# Mutating a nanobody against a NIPSNAP protein

The target is a NIPSNAP domain-containing protein from *Paenibacillus larvae*, possibly just one domain of it. The site combines helical residues with neighbouring loops.

Target sequence: MYKVFIEYKILEEFCEHYMDFMKIQTEKHGITWMEGTDQPLLFVELWDNVSLEEFETMKKERKAPSHPEWGKLEGWVKGGLSKLHIWHFKVL

Starting nanobody: QVQLVESGGALVQPGGSLRLSCAASGFTHKIAYMRWYRQAPGKEREWVAGMVTVDGRTSYEDSVKGRFTISRDDARNTVYLQMNSLKPEDTAVYYCNVLTRKDYWGQGTQVTVSS

Predicted structure:
Amino acid sequence: MYKVFIEYKILEEFCEHYMDFMKIQTEKHGITWMEGTDQPLLFVELWDNVSLEEFETMKKERKAPSHPEWGKLEGWVKGGLSKLHIWHFKVL
Amino acid sequence: QVQLVESGGALVQPGGSLRLSCAASGFTHKIAYMRWYRQAPGKEREWVAGMVTVDGRTSYEDSVKGRFTISRDDARNTVYLQMNSLKPEDTAVYYCNVLTRKDYWGQGTQVTVSS
């Protein structure tokens, strides 16, 4: 079983913008969406059952300012999408 | 009242230049990201350029890199698209997009590149 872990910091002034967007995305995609308890504005997404091929597509989409939905994060993520970190993990 | 007003679209010869403007007003939430899109007849709307407001970072679609420049007037909530070395394939309606908590769209301005 494979999971995708996505991590980034959100600019404080856009946190409400980001959260409104993510409420929709978490419902749509079944994302486990979390904020750091000792690191405010650090957000994590956990995606279940993502194959390696699906992950490669997802990584390209999540890094693309041109993506019609996920490209919005370019404006909200501290340092932009280049500072969005994404990994594929095998569950042991 | 949220308003986005594009201007500057015109008929221009190949190799010419145009500067588009997008004036944003009436926003109660901070603007995060300002973008230009375009839509040619019979095609889907495509992203052209974007500017992140907090640090001024810009990004461009590959076919316009080096020819188009997005910029901002610090004294006004106005973003510009400087378009140089225009080609017939740049003919489209150009739309301003402003991102706050949601997307706002202007009505568009027509750019026509033809001899």

Numbering runs sequentially along each chain, without an antibody scheme. All structures and binding outcomes here were predicted computationally, and none was measured in an assay.

Initially, the binder's CDR1 lay against target Glu13, Phe14, His17, Glu74 and Gly75. CDR2 met Leu11, Phe14, Glu74, Gly75 and Gly79, while CDR3 reached Glu16, His17, Asp20, Lys72 and Trp76. Framework Trp47 rested on target Pro65 and Ser66. Each mutant was made from, and compared with, the baseline: the best design so far.

## Mutant 1: T58K and R101P

This pair ranked far lower, and the complex could not be placed reliably. Binder Arg101 in CDR3 had formed salt bridges with target Glu16 and Asp20, whereas Thr58 in CDR2 had no stable contact. Proline may have distorted CDR3, but the added lysine could also have contributed.

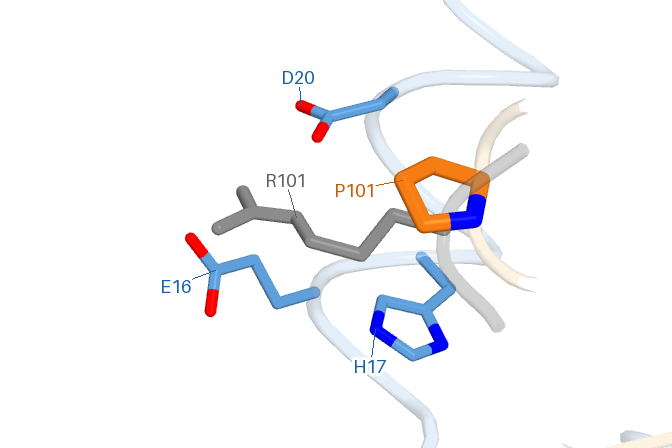
R101P near target Glu16, His17 and Asp20, with the old side chain gray, the new one orange and target residues blue. These views use one predicted model apiece and draw its polar contacts as dashes; the discussion ignores those that don't recur across predictions.

## Mutant 2: Y33N, V52Y and R57K

The triple mutant scored far below the baseline, with no dependable binding pose. Binder Tyr33 and Val52 had packed against target Glu74 and Gly75, and Arg57 had paired with Glu74. Changing all three at once probably disrupted the fit around that patch.

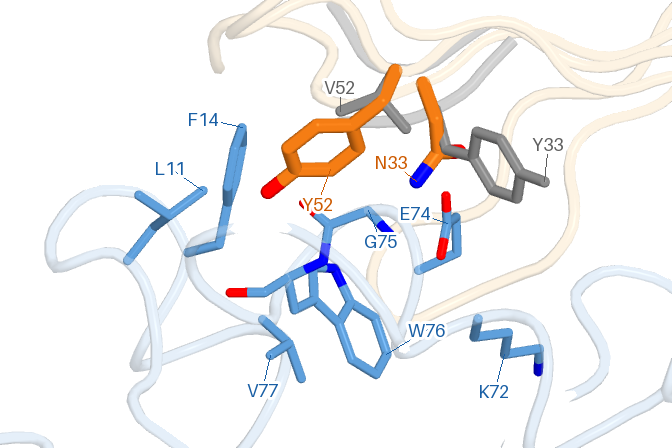
V52Y and Y33N overlaid on the earlier pose, near target Lys72, Glu74, Gly75 and Trp76.

## Mutant 3: R101N

R101N ranked about level and was not kept. The binder lost its salt bridges to target Glu16 and Asp20, but Asn101 still packed against His17 and made a backbone hydrogen bond with it. Those charge pairs were apparently replaceable.

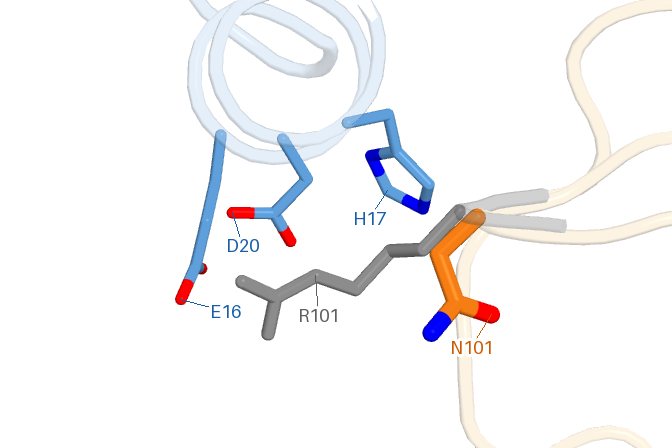
R101N beside target Glu16, His17 and Asp20.

## Mutant 4: Y33Q and T100S

These mutations gave a large predicted gain and became the baseline. In CDR1, Gln33 retained tyrosine's packing on target Gly75 and added hydrogen bonds to the backbone of Gly71 and Lys72, a natural job for a flexible amide. Binder Ser100, like threonine, only grazed His17 and Trp76, and Val54 lost target Leu11. The new hydrogen bonds were the likeliest explanation, though neither mutation was tested alone.

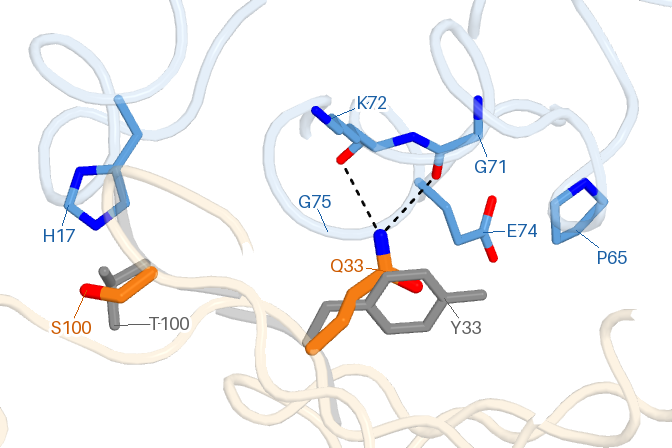
Y33Q and T100S with target His17, Gly71, Lys72, Glu74 and Gly75.

## Mutant 5: K30Y and R101K

The result was a large predicted loss, without a trustworthy pose. Binder Lys30 had packed against target Glu13 and Phe14. Since position 101 had tolerated asparagine, suspicion fell more on the bulky tyrosine in CDR1, though lysine was not cleared.

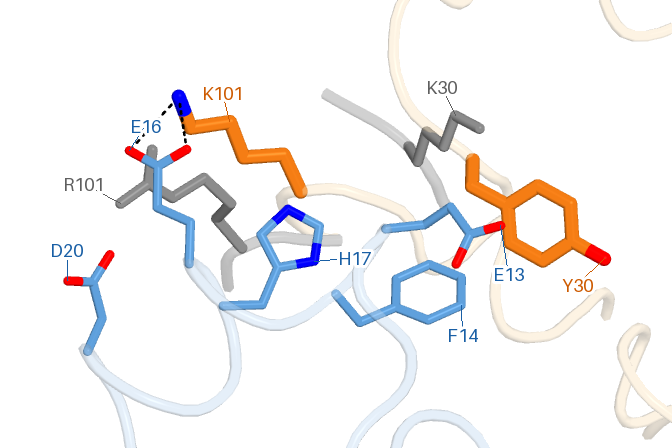
R101K and K30Y near target Glu13, Phe14, Glu16, His17 and Asp20.

## Mutant 6: L99F and S100T

This mutant scored about the same and was set aside. Binder Phe99 covered target Lys72 and Trp76 as leucine had, and Thr100 stayed peripheral. Elsewhere, His29 and Ala32 gained packing, but Lys30 and Arg101 lost contacts with target His17, and binder Arg35 approached the like-charged Lys72. These shifts may have cancelled out.

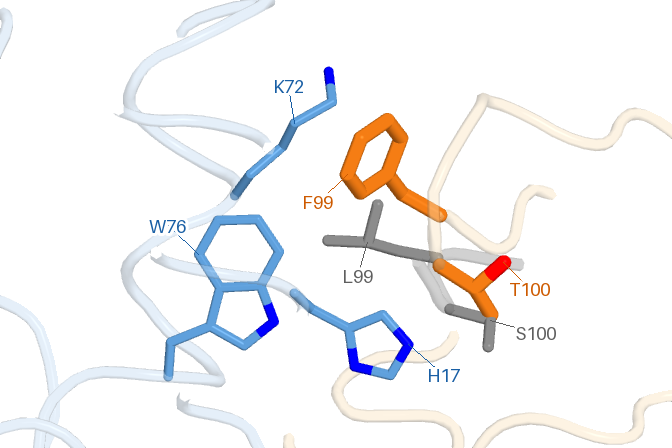
L99F and S100T with target His17, Lys72 and Trp76.

## Mutant 7: I31A, R57Q and D103E

The combination was predicted to bind much more weakly. Binder Gln57 could not reproduce arginine's salt bridge to target Glu74, whereas Glu103 preserved the one to Lys72. Position 31 still only brushed Phe14, and Val54 regained Leu11. The missing charge at 57 was the most plausible cause.

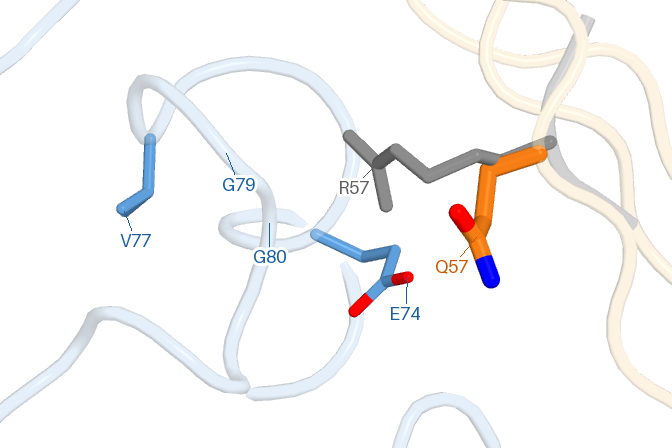
R57Q near target Glu74, Val77, Gly79 and Gly80.

## Mutant 8: Q33H and T53I

These two ranked far below the baseline and left the pose uncertain. A rigid histidine ring may not reach the backbone of target Gly71 and Lys72 as binder Gln33 did. Thr53 in CDR2 had hardly met target Phe14, but isoleucine's share remained unknown.

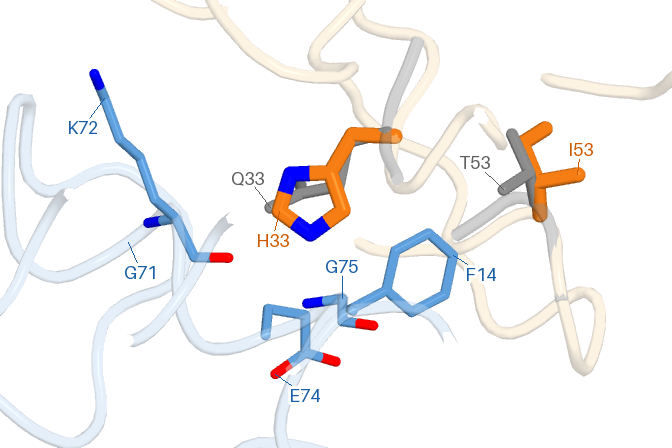
Q33H and T53I with target Phe14, Gly71, Lys72 and Gly75.

## Mutant 9: S100P

S100P alone produced a large predicted loss. Its own contacts stayed marginal, but binder Leu99 came off target Trp76 and Lys30 lost its backbone hydrogen bond to His17, although Ala32 gained Gly75. Proline's constrained backbone probably reshaped CDR3.

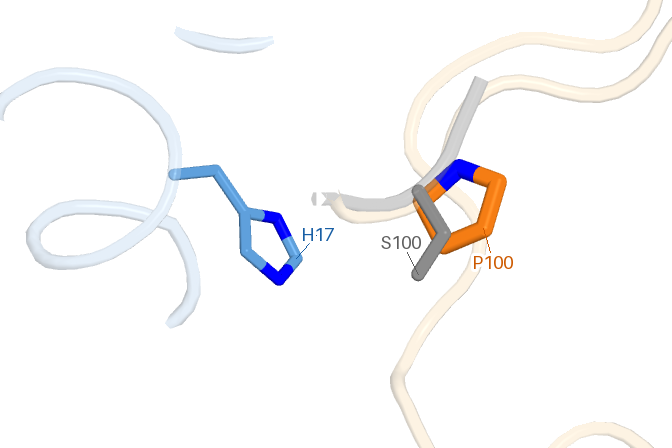
S100P beside target His17.

## Mutant 10: A32G

A32G scored below the baseline. Binder Ala32 had packed against target Phe14, which glycine scarcely reached. Removing the methyl group probably cost a small hydrophobic contact and may have loosened CDR1.

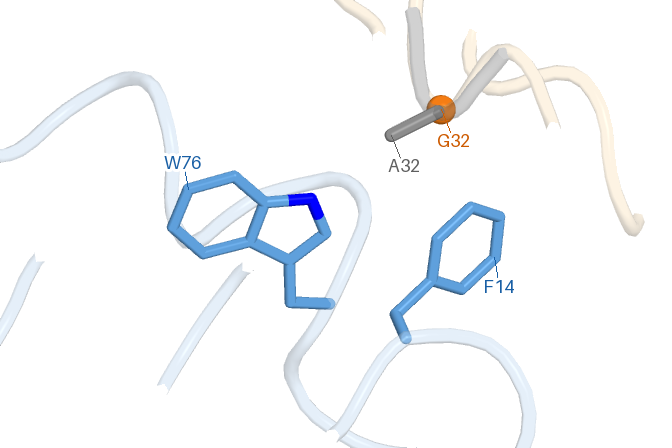
A32G near target Phe14 and Trp76.

## Mutant 11: R57D

With R57D, predicted binding was much weaker. The binder's salt bridge to target Glu74 gave way to two nearby negative charges, and renewed packing of Val54 on Leu11 did not compensate. This single mutation supported the case for a positive partner opposite Glu74.

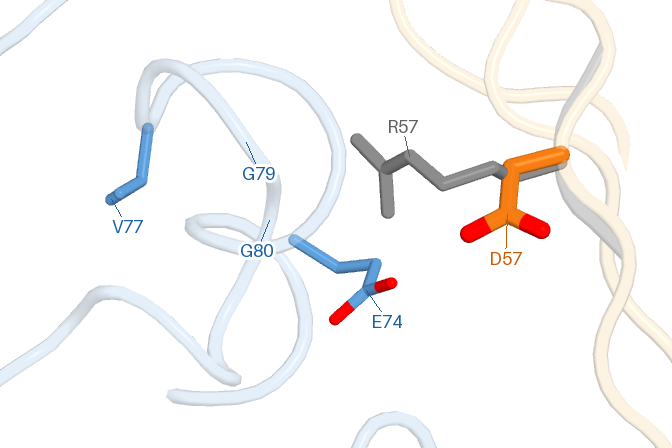
R57D near target Glu74, Val77, Gly79 and Gly80.

## Mutant 12: A32I and D103G

This pair ranked far lower, and no convincing complex emerged. Isoleucine may have crowded the space binder Ala32 occupied against target Phe14, while glycine at 103 in CDR3 removed the charge that paired with Lys72. Either could have been responsible.

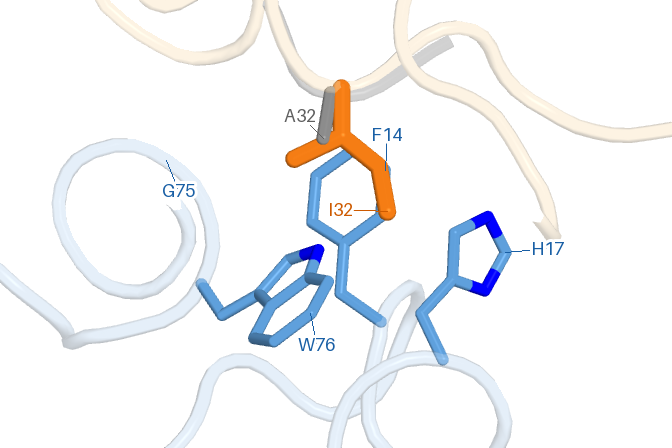
A32I overlaid on the earlier pose, near target Phe14, His17, Gly75 and Trp76.

## Mutant 13: S59L, L99V and R101N

This mutant ranked higher, and all three mutations were carried forward. In CDR2, Ser59 had just skimmed target Pro65; leucine packed against both Pro65 and Glu74. Binder Val99 kept Lys72 but lost Trp76, and Asn101 kept His17 without the salt bridges.

Binder Ala32 and Val54 also gained packing, and a backbone hydrogen bond to target His17 passed from Lys30 to Ser100. Leu59's nonpolar surface plausibly helped, although its effect was not isolated.

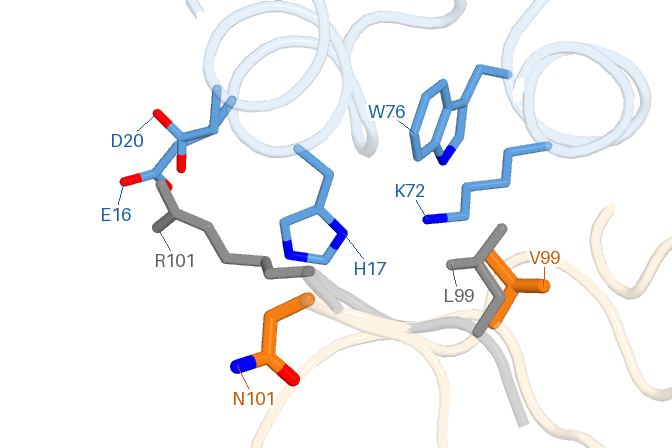
R101N and L99V with target Glu16, His17, Asp20, Lys72 and Trp76.

## Mutant 14: L59Y, S100A and D103E

Together these gave a predicted loss. Binder Tyr59 added a hydrogen bond to target Glu74, while Ala100 and Glu103 maintained the links to His17 and Lys72. However, binder Trp47 lost its packing on Pro65, perhaps displaced by the tyrosine ring.

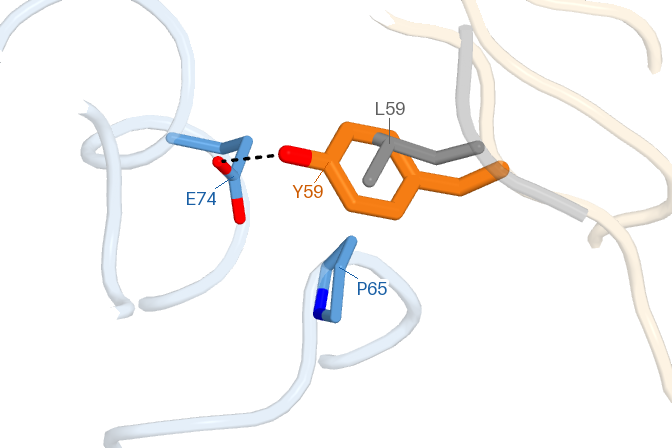
L59Y beside target Pro65 and Glu74.

## Mutant 15: A32R, L59H and N101L

The three scored far below the baseline, with no reliable pose. Binder Ala32 had sat against target Phe14 and Gly75, where a long, charged arginine seemed unlikely to fit. The residues facing Pro65 and His17 changed too, so the cause stayed unresolved.

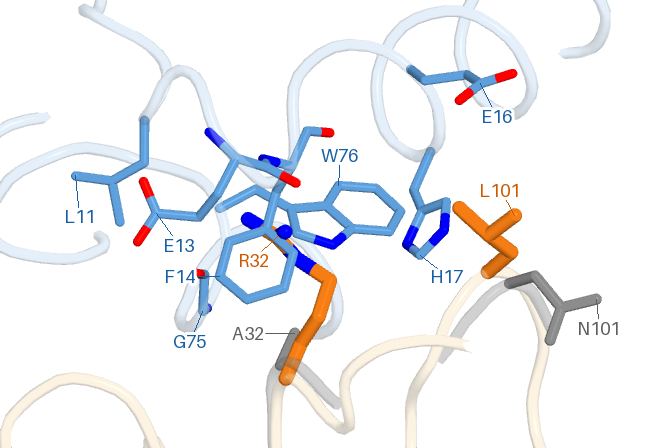
A32R and N101L overlaid on the earlier pose, near target Phe14, His17, Gly75 and Trp76.

## Mutant 16: V99L

Restoring leucine left the ranking essentially unchanged, so valine stayed. Binder Leu99 recovered target Trp76 alongside Lys72, but the extra packing apparently mattered little. This also suggested that L99V had not driven the gain in mutant 13.

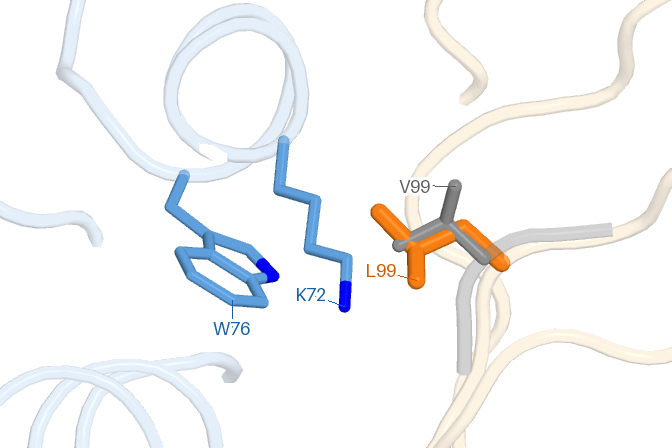
V99L with target Lys72 and Trp76.

## Mutant 17: Q33H and D103G

A large predicted loss followed, and the binder's position became uncertain. Both mutations removed partners of target Lys72: Gln33 had bonded to its backbone and Asp103 to its charged side chain. Each had appeared in an earlier low-ranking pair, but never alone.

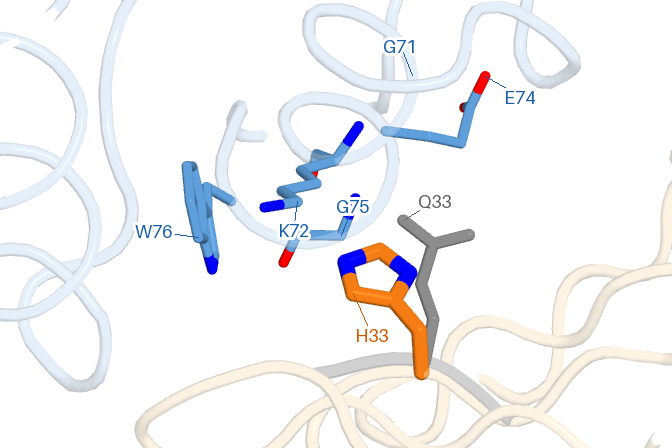
Q33H overlaid on the earlier pose, near target Gly71, Lys72, Glu74 and Gly75.

## Mutant 18: L59F

L59F was predicted to bind more weakly. Binder Phe59 met target Pro65 and Glu74 just as leucine had, so the contacts did not explain the drop. Taken with the tyrosine mutant, it suggested that a flat ring fits less well here.

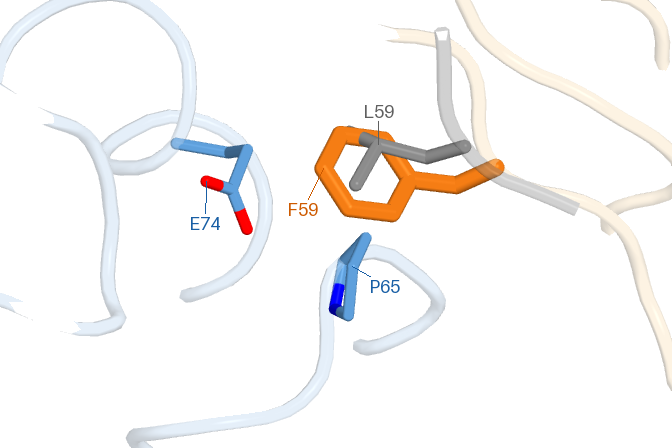
L59F beside target Pro65 and Glu74.

## Mutant 19: H29D

H29D scored above the baseline and was kept. In CDR1, His29 had made only glancing contact with target His17; aspartate packed against it and formed a hydrogen bond. A carboxylate is a good acceptor for an imidazole NH, which probably accounted for the gain.

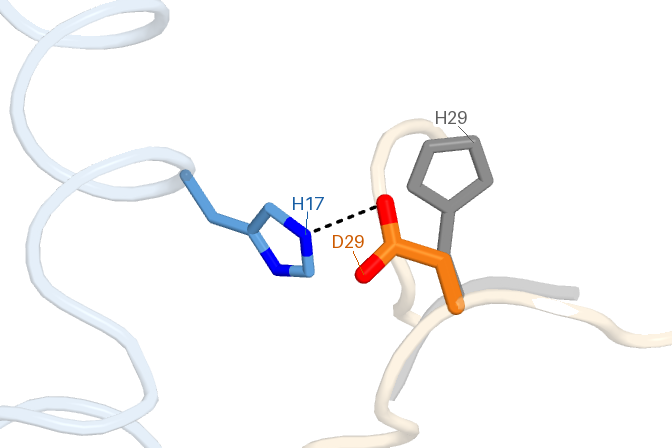
H29D beside target His17.

## What the predictions favor at this site

Mutant 19 was the best design overall, carrying H29D, Y33Q, S59L, L99V, T100S and R101N. It ranked far above the start, with a confidently predicted interface.

Final nanobody: QVQLVESGGALVQPGGSLRLSCAASGFTDKIAQMRWYRQAPGKEREWVAGMVTVDGRTLYEDSVKGRFTISRDDARNTVYLQMNSLKPEDTAVYYCNVVSNKDYWGQGTQVTVSS

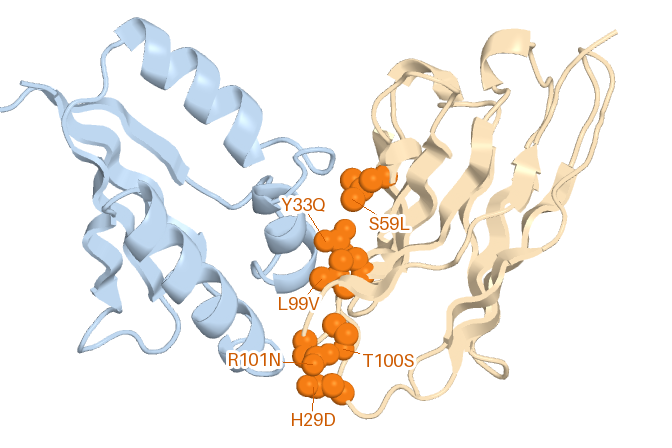
The final complex, with the target pale blue, the binder pale orange and side chains differing from the start as orange spheres.

Single mutations gave the firmest guidance. The predictions favored binder Arg57 opposite target Glu74, an acceptor such as Asp29 facing His17, Ala32 over glycine against Phe14, and Leu59 over phenylalanine against Pro65. Combined mutants also pointed to Gln33 for the backbone of Gly71 and Lys72 and, less certainly, an acid at 103 for the Lys72 side chain. Binder Lys30, Trp47, Val52 and Val54 supplied further packing.

CDR3 allowed some latitude: valine or leucine served at 99, and asparagine could replace arginine at 101 despite losing the salt bridges to target Glu16 and Asp20. The clearest things to avoid were an acid at binder position 57 and proline at 100. Bulky residues at 32, histidine at 33 and glycine at 103 also looked unfavorable, though only in company with other mutations.